Mutating an antibody Fv against a BetI-type repressor domain

The starting design is an antibody Fv set against the BetI-type transcriptional repressor C-terminal domain-containing protein from Pseudomonas. All structures and binding effects here are computed estimates, with no experiment behind them.

Target: MGIEGFKATWQAQIPELSKRIKANWYRQLTAVSASPTPAAATEAALIAKGYLVGLLDAEAIDEPAASLLGGYLVHIEQDVMARLGSS

Starting design: VH: EVKLHQSGAELVNPGASVKISCKAPGYTNNKFTMEWVKQRPGHGLEWIGEIDFEDLETNYNEKFKDKATFTADTSSNTAYMQLSSLTSDDSAVYYCAKGSKMYWGQGTTVTVSS VL: DIELTQSPSSMYASLGERVTITCKASQDVYGYFNWFQQKPGKSPKTLIYHAKWLMDGVPSRFSGSGSGQDYSLIISSLEFEDMGIYYCLQTFSFPLTFGGGTKLELK

Predicted complex (target, then binder):
Amino acid sequence: MGIEGFKATWQAQIPELSKRIKANWYRQLTAVSASPTPAAATEAALIAKGYLVGLLDAEAIDEPAASLLGGYLVHIEQDVMARLGSS
Amino acid sequence: EVKLHQSGAELVNPGASVKISCKAPGYTNNKFTMEWVKQRPGHGLEWIGEIDFEDLETNYNEKFKDKATFTADTSSNTAYMQLSSLTSDDSAVYYCAKGSKMYWGQGTTVTVSS
Amino acid sequence: DIELTQSPSSMYASLGERVTITCKASQDVYGYFNWFQQKPGKSPKTLIYHAKWLMDGVPSRFSGSGSGQDYSLIISSLEFEDMGIYYCLQTFSFPLTFGGGTKLELK
Repeated sequence: MGIEGFKATWQAQIPELSKRIKANWYRQLTAVSASPTPAAATEAALIAKGYLVGLLDAEAIDEPAASLLGGYLVHIEQDVMARLGSS
Repeated sequence: EVKLHQSGAELVNPGASVKISCKAPGYTNNKFTMEWVKQRPGHGLEWIGEIDFEDLETNYNEKFKDKATFTADTSSNTAYMQLSSLTSDDSAVYYCAKGSKMYWGQGTTVTVSS
Repeated sequence: DIELTQSPSSMYASLGERVTITCKASQDVYGYFNWFQQKPGKSPKTLIYHAKWLMDGVPSRFSGSGSGQDYSLIISSLEFEDMGIYYCLQTFSFPLTFGGGTKLELK
């Protein structure tokens, strides 16, 4: 799923994030989803988790928002792993 | 804890337009969207669309794309919805709601006379 | 569009009773889900956001649960003031969509 696909999914969800932060988050999700190998997907997911921790620590998101975004990231990682395992 | 204030009830003629306002508290930052929702008996609740106060980007429900127009005055934290070419199907209570948590306004009743 | 099927459409319950209202989405919404209450003649009031988090000032007898497509609102011990109509809302994708509502009446 590309940036425009995530954009359509995310537009209503965390409007309290700035447009710049939302765009950066969509790029993180795209990097996970487009990973060509399980190792690349795991690495991209760890980078995305680090980004979320940074947002939480900087108080750009609160715990409820971090839990929501983190849960969706886990789902995207699981989806890409399933796709890569079905080759 | 967030109090939104909507403009008062409207009694309007078919074919006219109406503009509803929704004001957020002055201490509110600009990182939010204002959602607009229509409620009438038999049709439940319908999302009309939203306006993002950070950059004034709008997203419309396709059903309302030719009916509703959103604007905002960010200096006064006020969102506006204009409804055009009014018919009896437009008679409803209209709500604004702020952000992902949906802090609801008190509602604005629009009655389109026959 | 994501369709939300809310159950039951109406119910009677006694004071102190545990009440459960359910909402099923036509696809996964990943916790992007709100519950709100509307009393007669009043505007809606959000109770639960992001599936399980209570709004400030909402009594702790309210709770939300669920994931994927299946979500529930629970009132652990019904109070007189809890009568009204309860709605679910998904915020995962455009257009935002609502459940049909559950009218909760005192037995």

Numbering is sequential along each chain. H: and L: mark the binder's heavy and light chains, and unprefixed residues belong to the target. The heavy chain sits on the loop around Pro15 and Glu16, with H:Asp52, H:Asp55 and H:Glu57 salt-bridging Lys19. Light-chain aromatics cover Thr9 to Gln13 and the helical surface from Glu63 to His75. Each round mutates the working design, the best so far, and is compared with it.

Round 1. H:E54R + L:Y32L. In CDR-H2, H:Glu54 lies against Ser18 and Lys19, hydrogen-bonding the latter's backbone; L:Tyr32 in CDR-L1 contacts Trp10, Gln13 and Leu68. The pair comes out far behind in the prediction, with no reliable pose. Positive charge beside Lys19 and loss of the ring are both plausible causes.

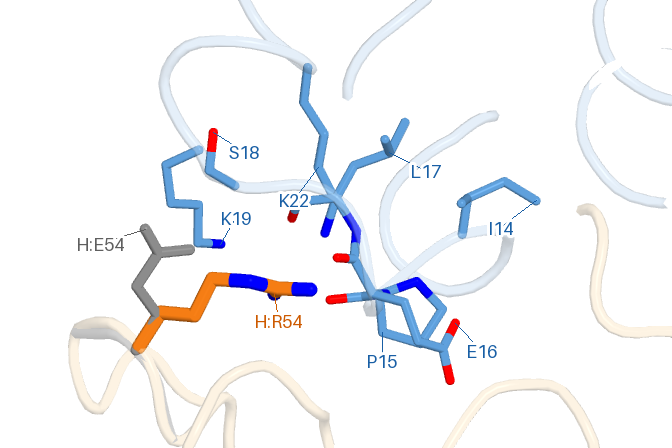
H:E54R near Ser18 and Lys19, overlaid on the earlier pose, with the old side chain gray, the new orange and target residues blue. Dashes in these pictures mark polar contacts in a single prediction; a bond that most other predictions lack is treated as absent in the text.

Round 2. H:K31R + H:T33S + L:Y30T. In CDR-H1, H:Lys31 meets Glu16 and H:Thr33 meets Pro15; L:Tyr30 rests on Tyr72 and His75, hydrogen-bonding the histidine. Predicted binding is about level, so the working design stands. All three replacements keep their neighbors. L:Asp28 takes over the His75 hydrogen bond and H:Asp52 trades Lys19 for Lys22, which may offset the lost contacts.

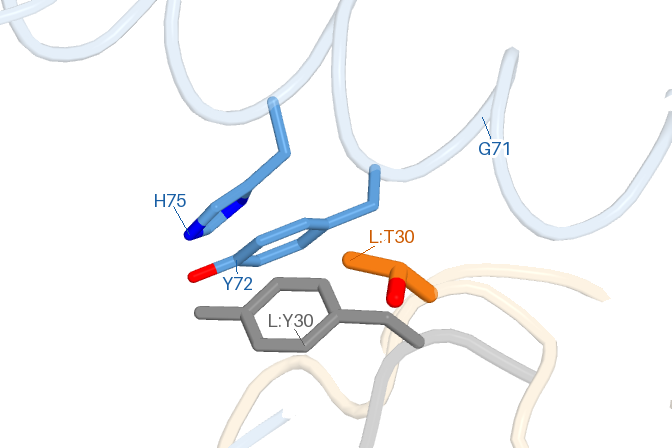
L:Y30T beside Tyr72 and His75.

Round 3. L:H50Y + L:F92Y. L:His50 in CDR-L2 contacts Leu68; L:Phe92 in CDR-L3 lies on Thr9 and Tyr72, its backbone hydrogen-bonding Gln13. The pair is predicted to boost binding and is carried forward. L:Tyr50 spans Ile14, Pro64, Ala65 and Leu68, a nonpolar patch suited to a larger ring, while L:Tyr92 exchanges the Gln13 bond for one to Tyr72. Either could be responsible.

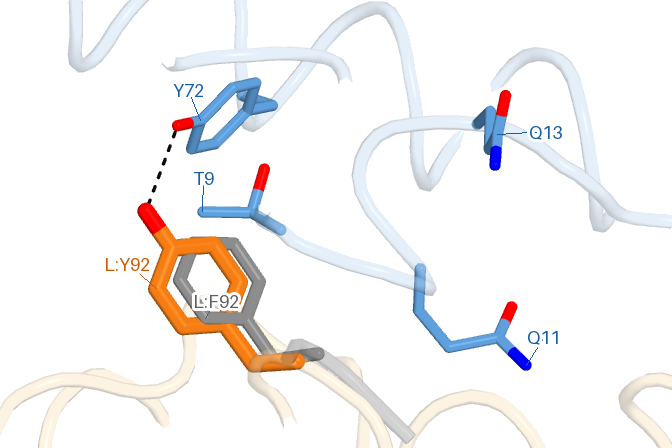
L:F92Y among Thr9, Gln11, Gln13 and Tyr72.

Round 4. L:F94H. In the working design, this CDR-L3 phenylalanine only grazes Ala8. Histidine comes out ahead in the prediction and is kept. It settles against Trp10, while L:Tyr92 gains a hydrogen bond to Gln11 and H:Asp52 and H:Glu57 bridge to Lys22 and Lys7. The smaller, polar ring may let the surrounding interface seat better.

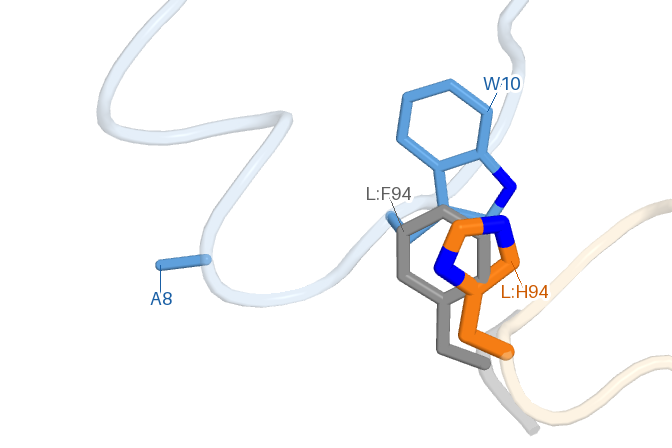
L:F94H near Ala8 and Trp10.

Round 5. H:D52Y + H:E57W + H:S100Y. H:Asp52 pairs with Lys19 and Lys22, and H:Glu57 with Lys7. H:Ser100 in CDR-H3 touches Pro15 and hydrogen-bonds Glu16 through both backbone and side chain. Together the mutations are predicted to diminish binding sharply, and no dependable pose emerges. Aromatics cannot replace the salt bridges, and tyrosine may crowd the target loop.

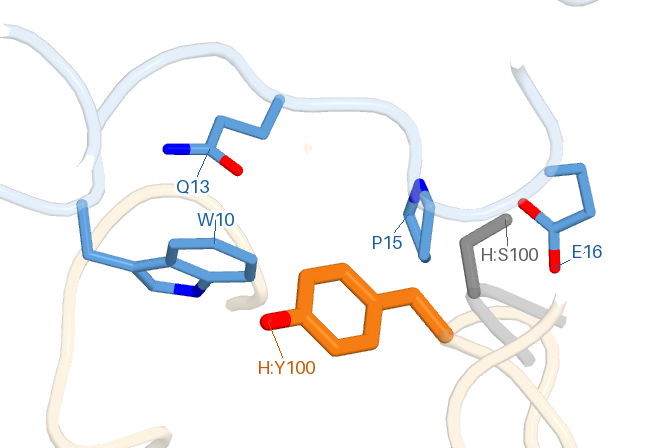
H:S100Y near Pro15 and Glu16, overlaid on the earlier pose.

Round 6. L:Y50H + L:K52Q + L:H94N. L:Tyr50 covers Pro64, Ala65 and Leu68, L:Lys52 brushes Ser67, and L:His94 contacts Trp10. The variant falls far behind in the prediction, its placement uncertain. It undoes two previously adopted mutations, so lost ring contacts are a reasonable suspect.

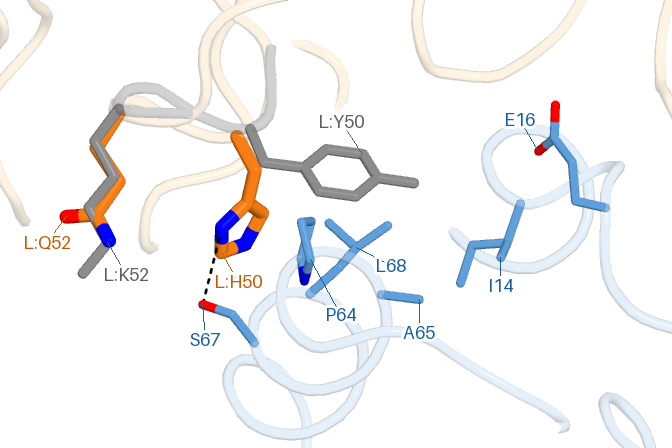
L:Y50H + L:K52Q near Pro64, Ala65, Ser67 and Leu68.

Round 7. H:F32Y + H:T33A + L:Y50F. H:Phe32 skims Pro15, H:Thr33 rests against it, and L:Tyr50 covers Pro64, Ala65 and Leu68. Predicted binding drops steeply, without a trustworthy pose. Alanine offers Pro15 less surface, but the contacts do not explain so large an effect.

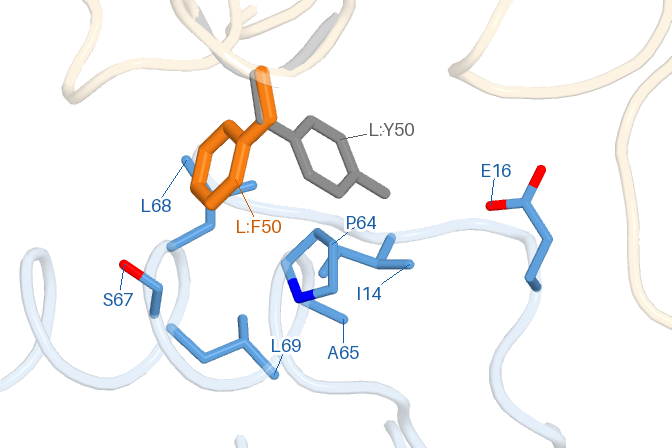
L:Y50F near Pro64, Ala65 and Leu68, overlaid on the earlier pose.

Round 8. H:G99D + H:S100V + L:G31K. H:Gly99 and L:Gly31 lightly touch Glu16 and Leu68 respectively, while H:Ser100 hydrogen-bonds Glu16. The set is predicted to diminish binding greatly and yields no settled pose. Aspartate could repel Glu16, and valine lacks the hydroxyl that engages it.

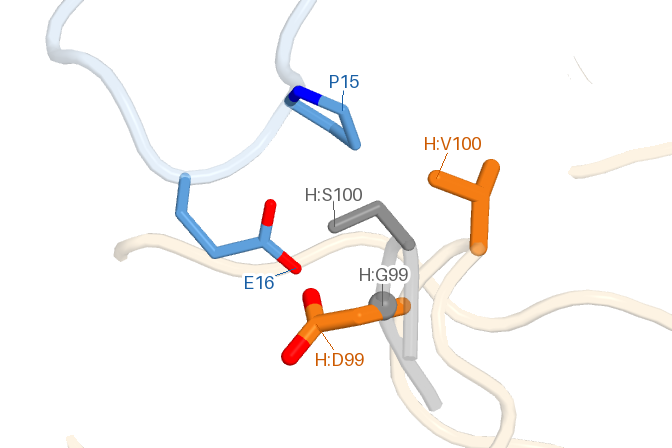
H:G99D + H:S100V beside Pro15 and Glu16, overlaid on the earlier pose.

Round 9. H:E50I. This CDR-H2 glutamate has only marginal contact with Trp10. The prediction is essentially unchanged, and the mutation is set aside. Isoleucine meets the nonpolar ring of Pro15 and the pose shifts. New hydrogen bonds to Gln11 and Gln13 appear to balance the loss of the Lys22 bridge and of H:Lys31's contacts.

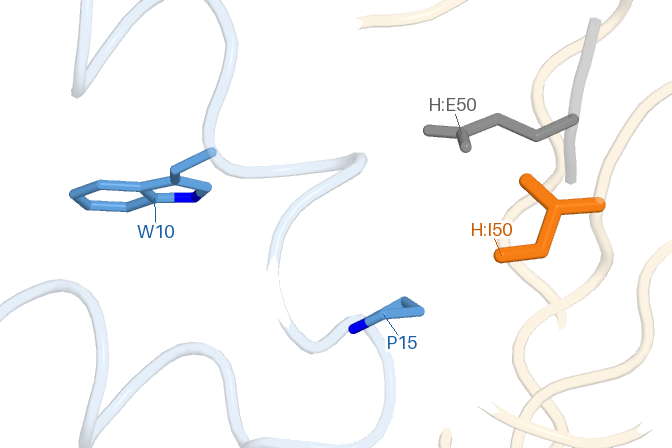
H:E50I near Trp10 and Pro15.

Round 10. L:Y92N. L:Tyr92 lies against Gln11, Ala12 and Tyr72, hydrogen-bonding all three, Ala12 backbone to backbone. Asparagine comes out far behind in the prediction. It bonds to Gln13 but gives up those contacts, and the Lys7 and Lys22 bridges disappear. Hydrogen bonding alone seems a poor substitute for the ring.

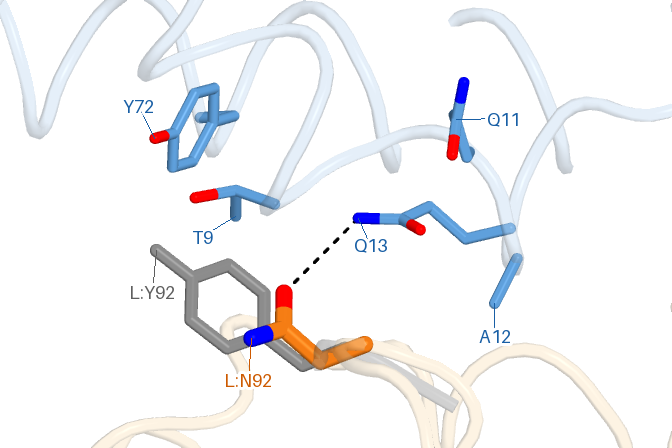
L:Y92N among Gln11, Ala12, Gln13 and Tyr72.

Round 11. H:S100T + L:Y30N + L:Y92R. H:Ser100 engages Pro15 and Glu16, L:Tyr30 contacts Tyr72 and His75, and L:Tyr92 contacts Gln11, Ala12 and Tyr72. The prediction puts the variant far behind, with no credible pose. Removing both rings around Tyr72 may be costly, though threonine's added methyl could contribute.

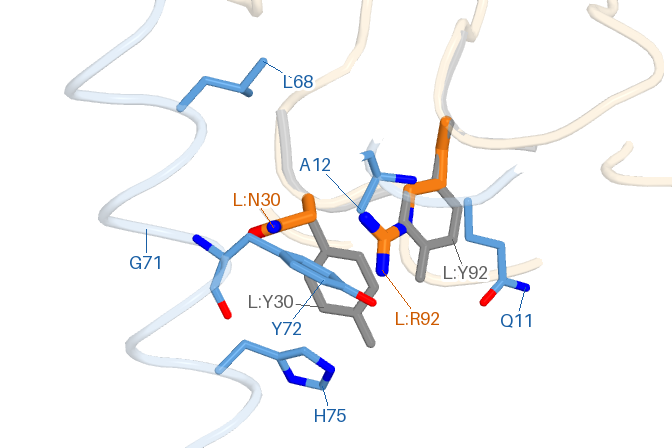
L:Y30N + L:Y92R around Tyr72 and His75, overlaid on the earlier pose.

Round 12. H:S100N + L:K52R. H:Ser100 hydrogen-bonds Glu16, and L:Lys52 just reaches Ser67. The pair is predicted to diminish binding. H:Asn100 stays on Pro15 but bonds to the Gln13 backbone instead, and L:Arg52 bonds to Ser67. These gains apparently do not cover the loss of the Glu16 bonds and the Lys7 and Lys22 bridges.

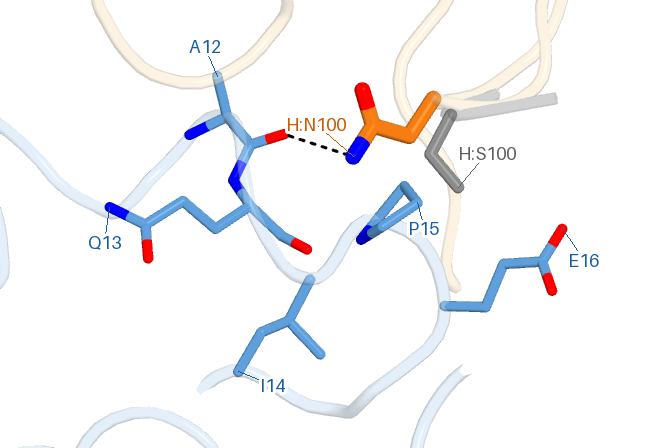
H:S100N beside Gln13, Pro15 and Glu16.

Round 13. H:E50I + L:G31D + L:Y92F. H:Glu50 grazes Trp10, L:Gly31 grazes Leu68, and L:Tyr92 engages Gln11, Ala12 and Tyr72. The combination comes out ahead in the prediction and becomes the working design. The pose shifts, with H:Ile50 on Pro15 and L:Asp31 still barely meeting Leu68. L:Phe92 nestles among Met1, Phe6, Thr9 and Gln13, its backbone bonding Gln13. Since H:E50I alone was neutral, this more hydrophobic seat may matter, although no variant isolates it.

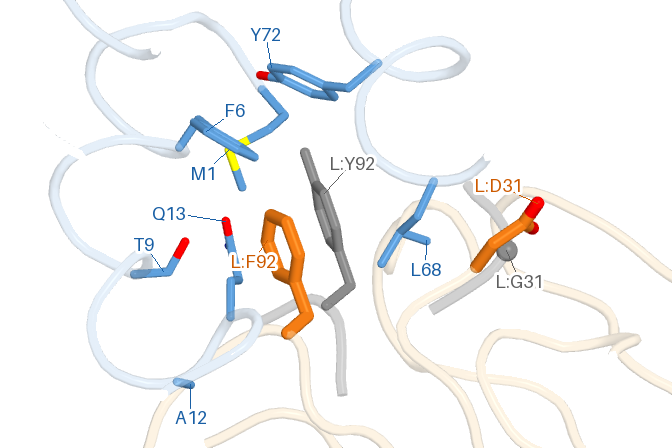
L:G31D + L:Y92F near Met1, Phe6, Thr9, Gln13 and Leu68.

Round 14. L:F92L. L:Phe92 contacts Met1, Phe6, Thr9 and Gln13. Leucine is predicted to diminish binding. It only skims Thr9, Ala12, Gln13 and Tyr72, suggesting that this site needs a ring's reach as well as hydrophobicity.

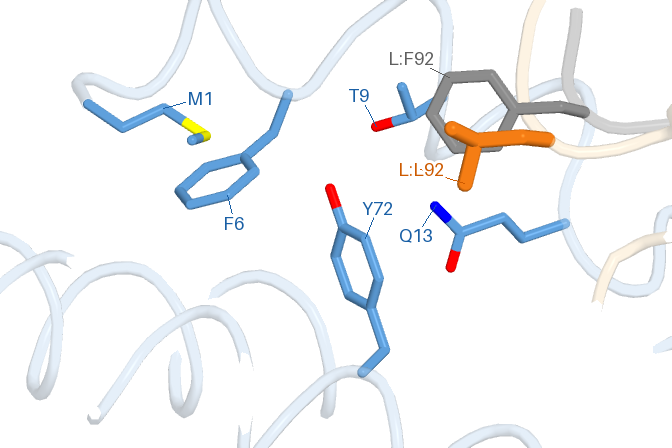
L:F92L among Met1, Phe6, Thr9, Gln13 and Tyr72.

Round 15. H:K31N + H:F32Y. Both CDR-H1 residues now touch Glu16 only lightly. The pair comes out behind in the prediction. H:Asn31 makes no consistent contact and H:Tyr32 remains marginal. Losing positive charge near Glu16 might matter, but the contacts give no clear explanation.

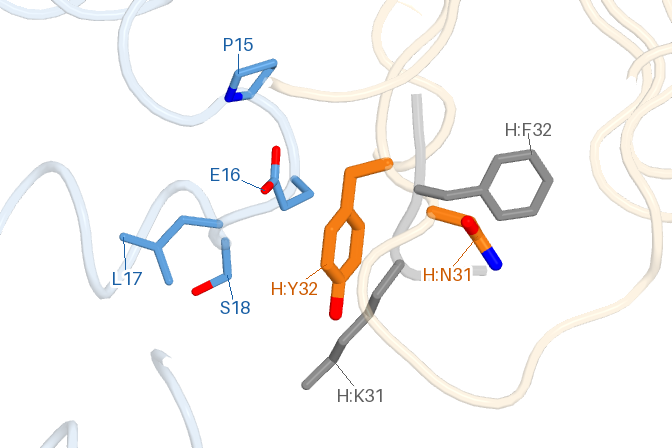
H:K31N + H:F32Y near Pro15 and Glu16.

The best design overall comes from round 13 and differs from the start by H:E50I + L:G31D + L:H50Y + L:F94H. It comes out far ahead of the start in the prediction, with a confidently modeled interface.

Final design: VH: EVKLHQSGAELVNPGASVKISCKAPGYTNNKFTMEWVKQRPGHGLEWIGIIDFEDLETNYNEKFKDKATFTADTSSNTAYMQLSSLTSDDSAVYYCAKGSKMYWGQGTTVTVSS VL: DIELTQSPSSMYASLGERVTITCKASQDVYDYFNWFQQKPGKSPKTLIYYAKWLMDGVPSRFSGSGSGQDYSLIISSLEFEDMGIYYCLQTFSHPLTFGGGTKLELK

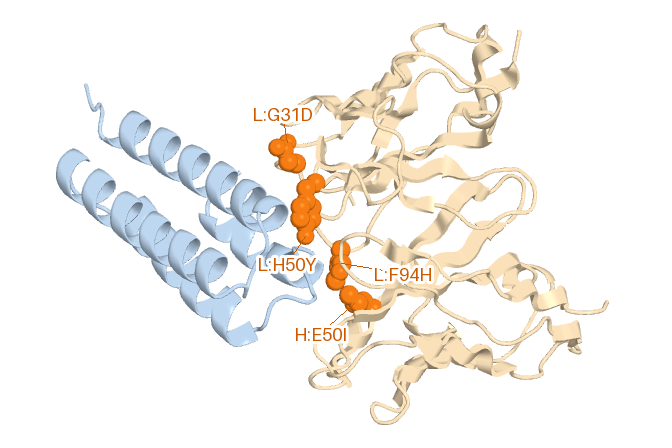
The whole final complex, with the target pale blue, the binder pale orange and side chains that differ from the start as orange spheres.

Against this target, the predictions favor an aromatic light-chain surface: phenylalanine or tyrosine at L:92, tyrosine at L:50 over Pro64, Ala65 and Leu68, and histidine at L:94 beside Gln11 and Ala12. L:Tyr32, L:Tyr49 and L:Trp53 extend that surface, while L:Tyr30 can give way to threonine in at least one combination. On the heavy chain, they favor acids at H:52, H:55 and H:57 facing Lys19, and a small serine at H:100 bonding Glu16, with H:Thr33 and H:Ile50 against Pro15.

The clearest thing to avoid is losing the ring at L:92, where asparagine and leucine each fall behind on their own. Larger residues at H:100, and aromatic or positive replacements in the acidic H:52 to H:57 stretch, also look unfavorable in the predictions, though they were tried only alongside other mutations.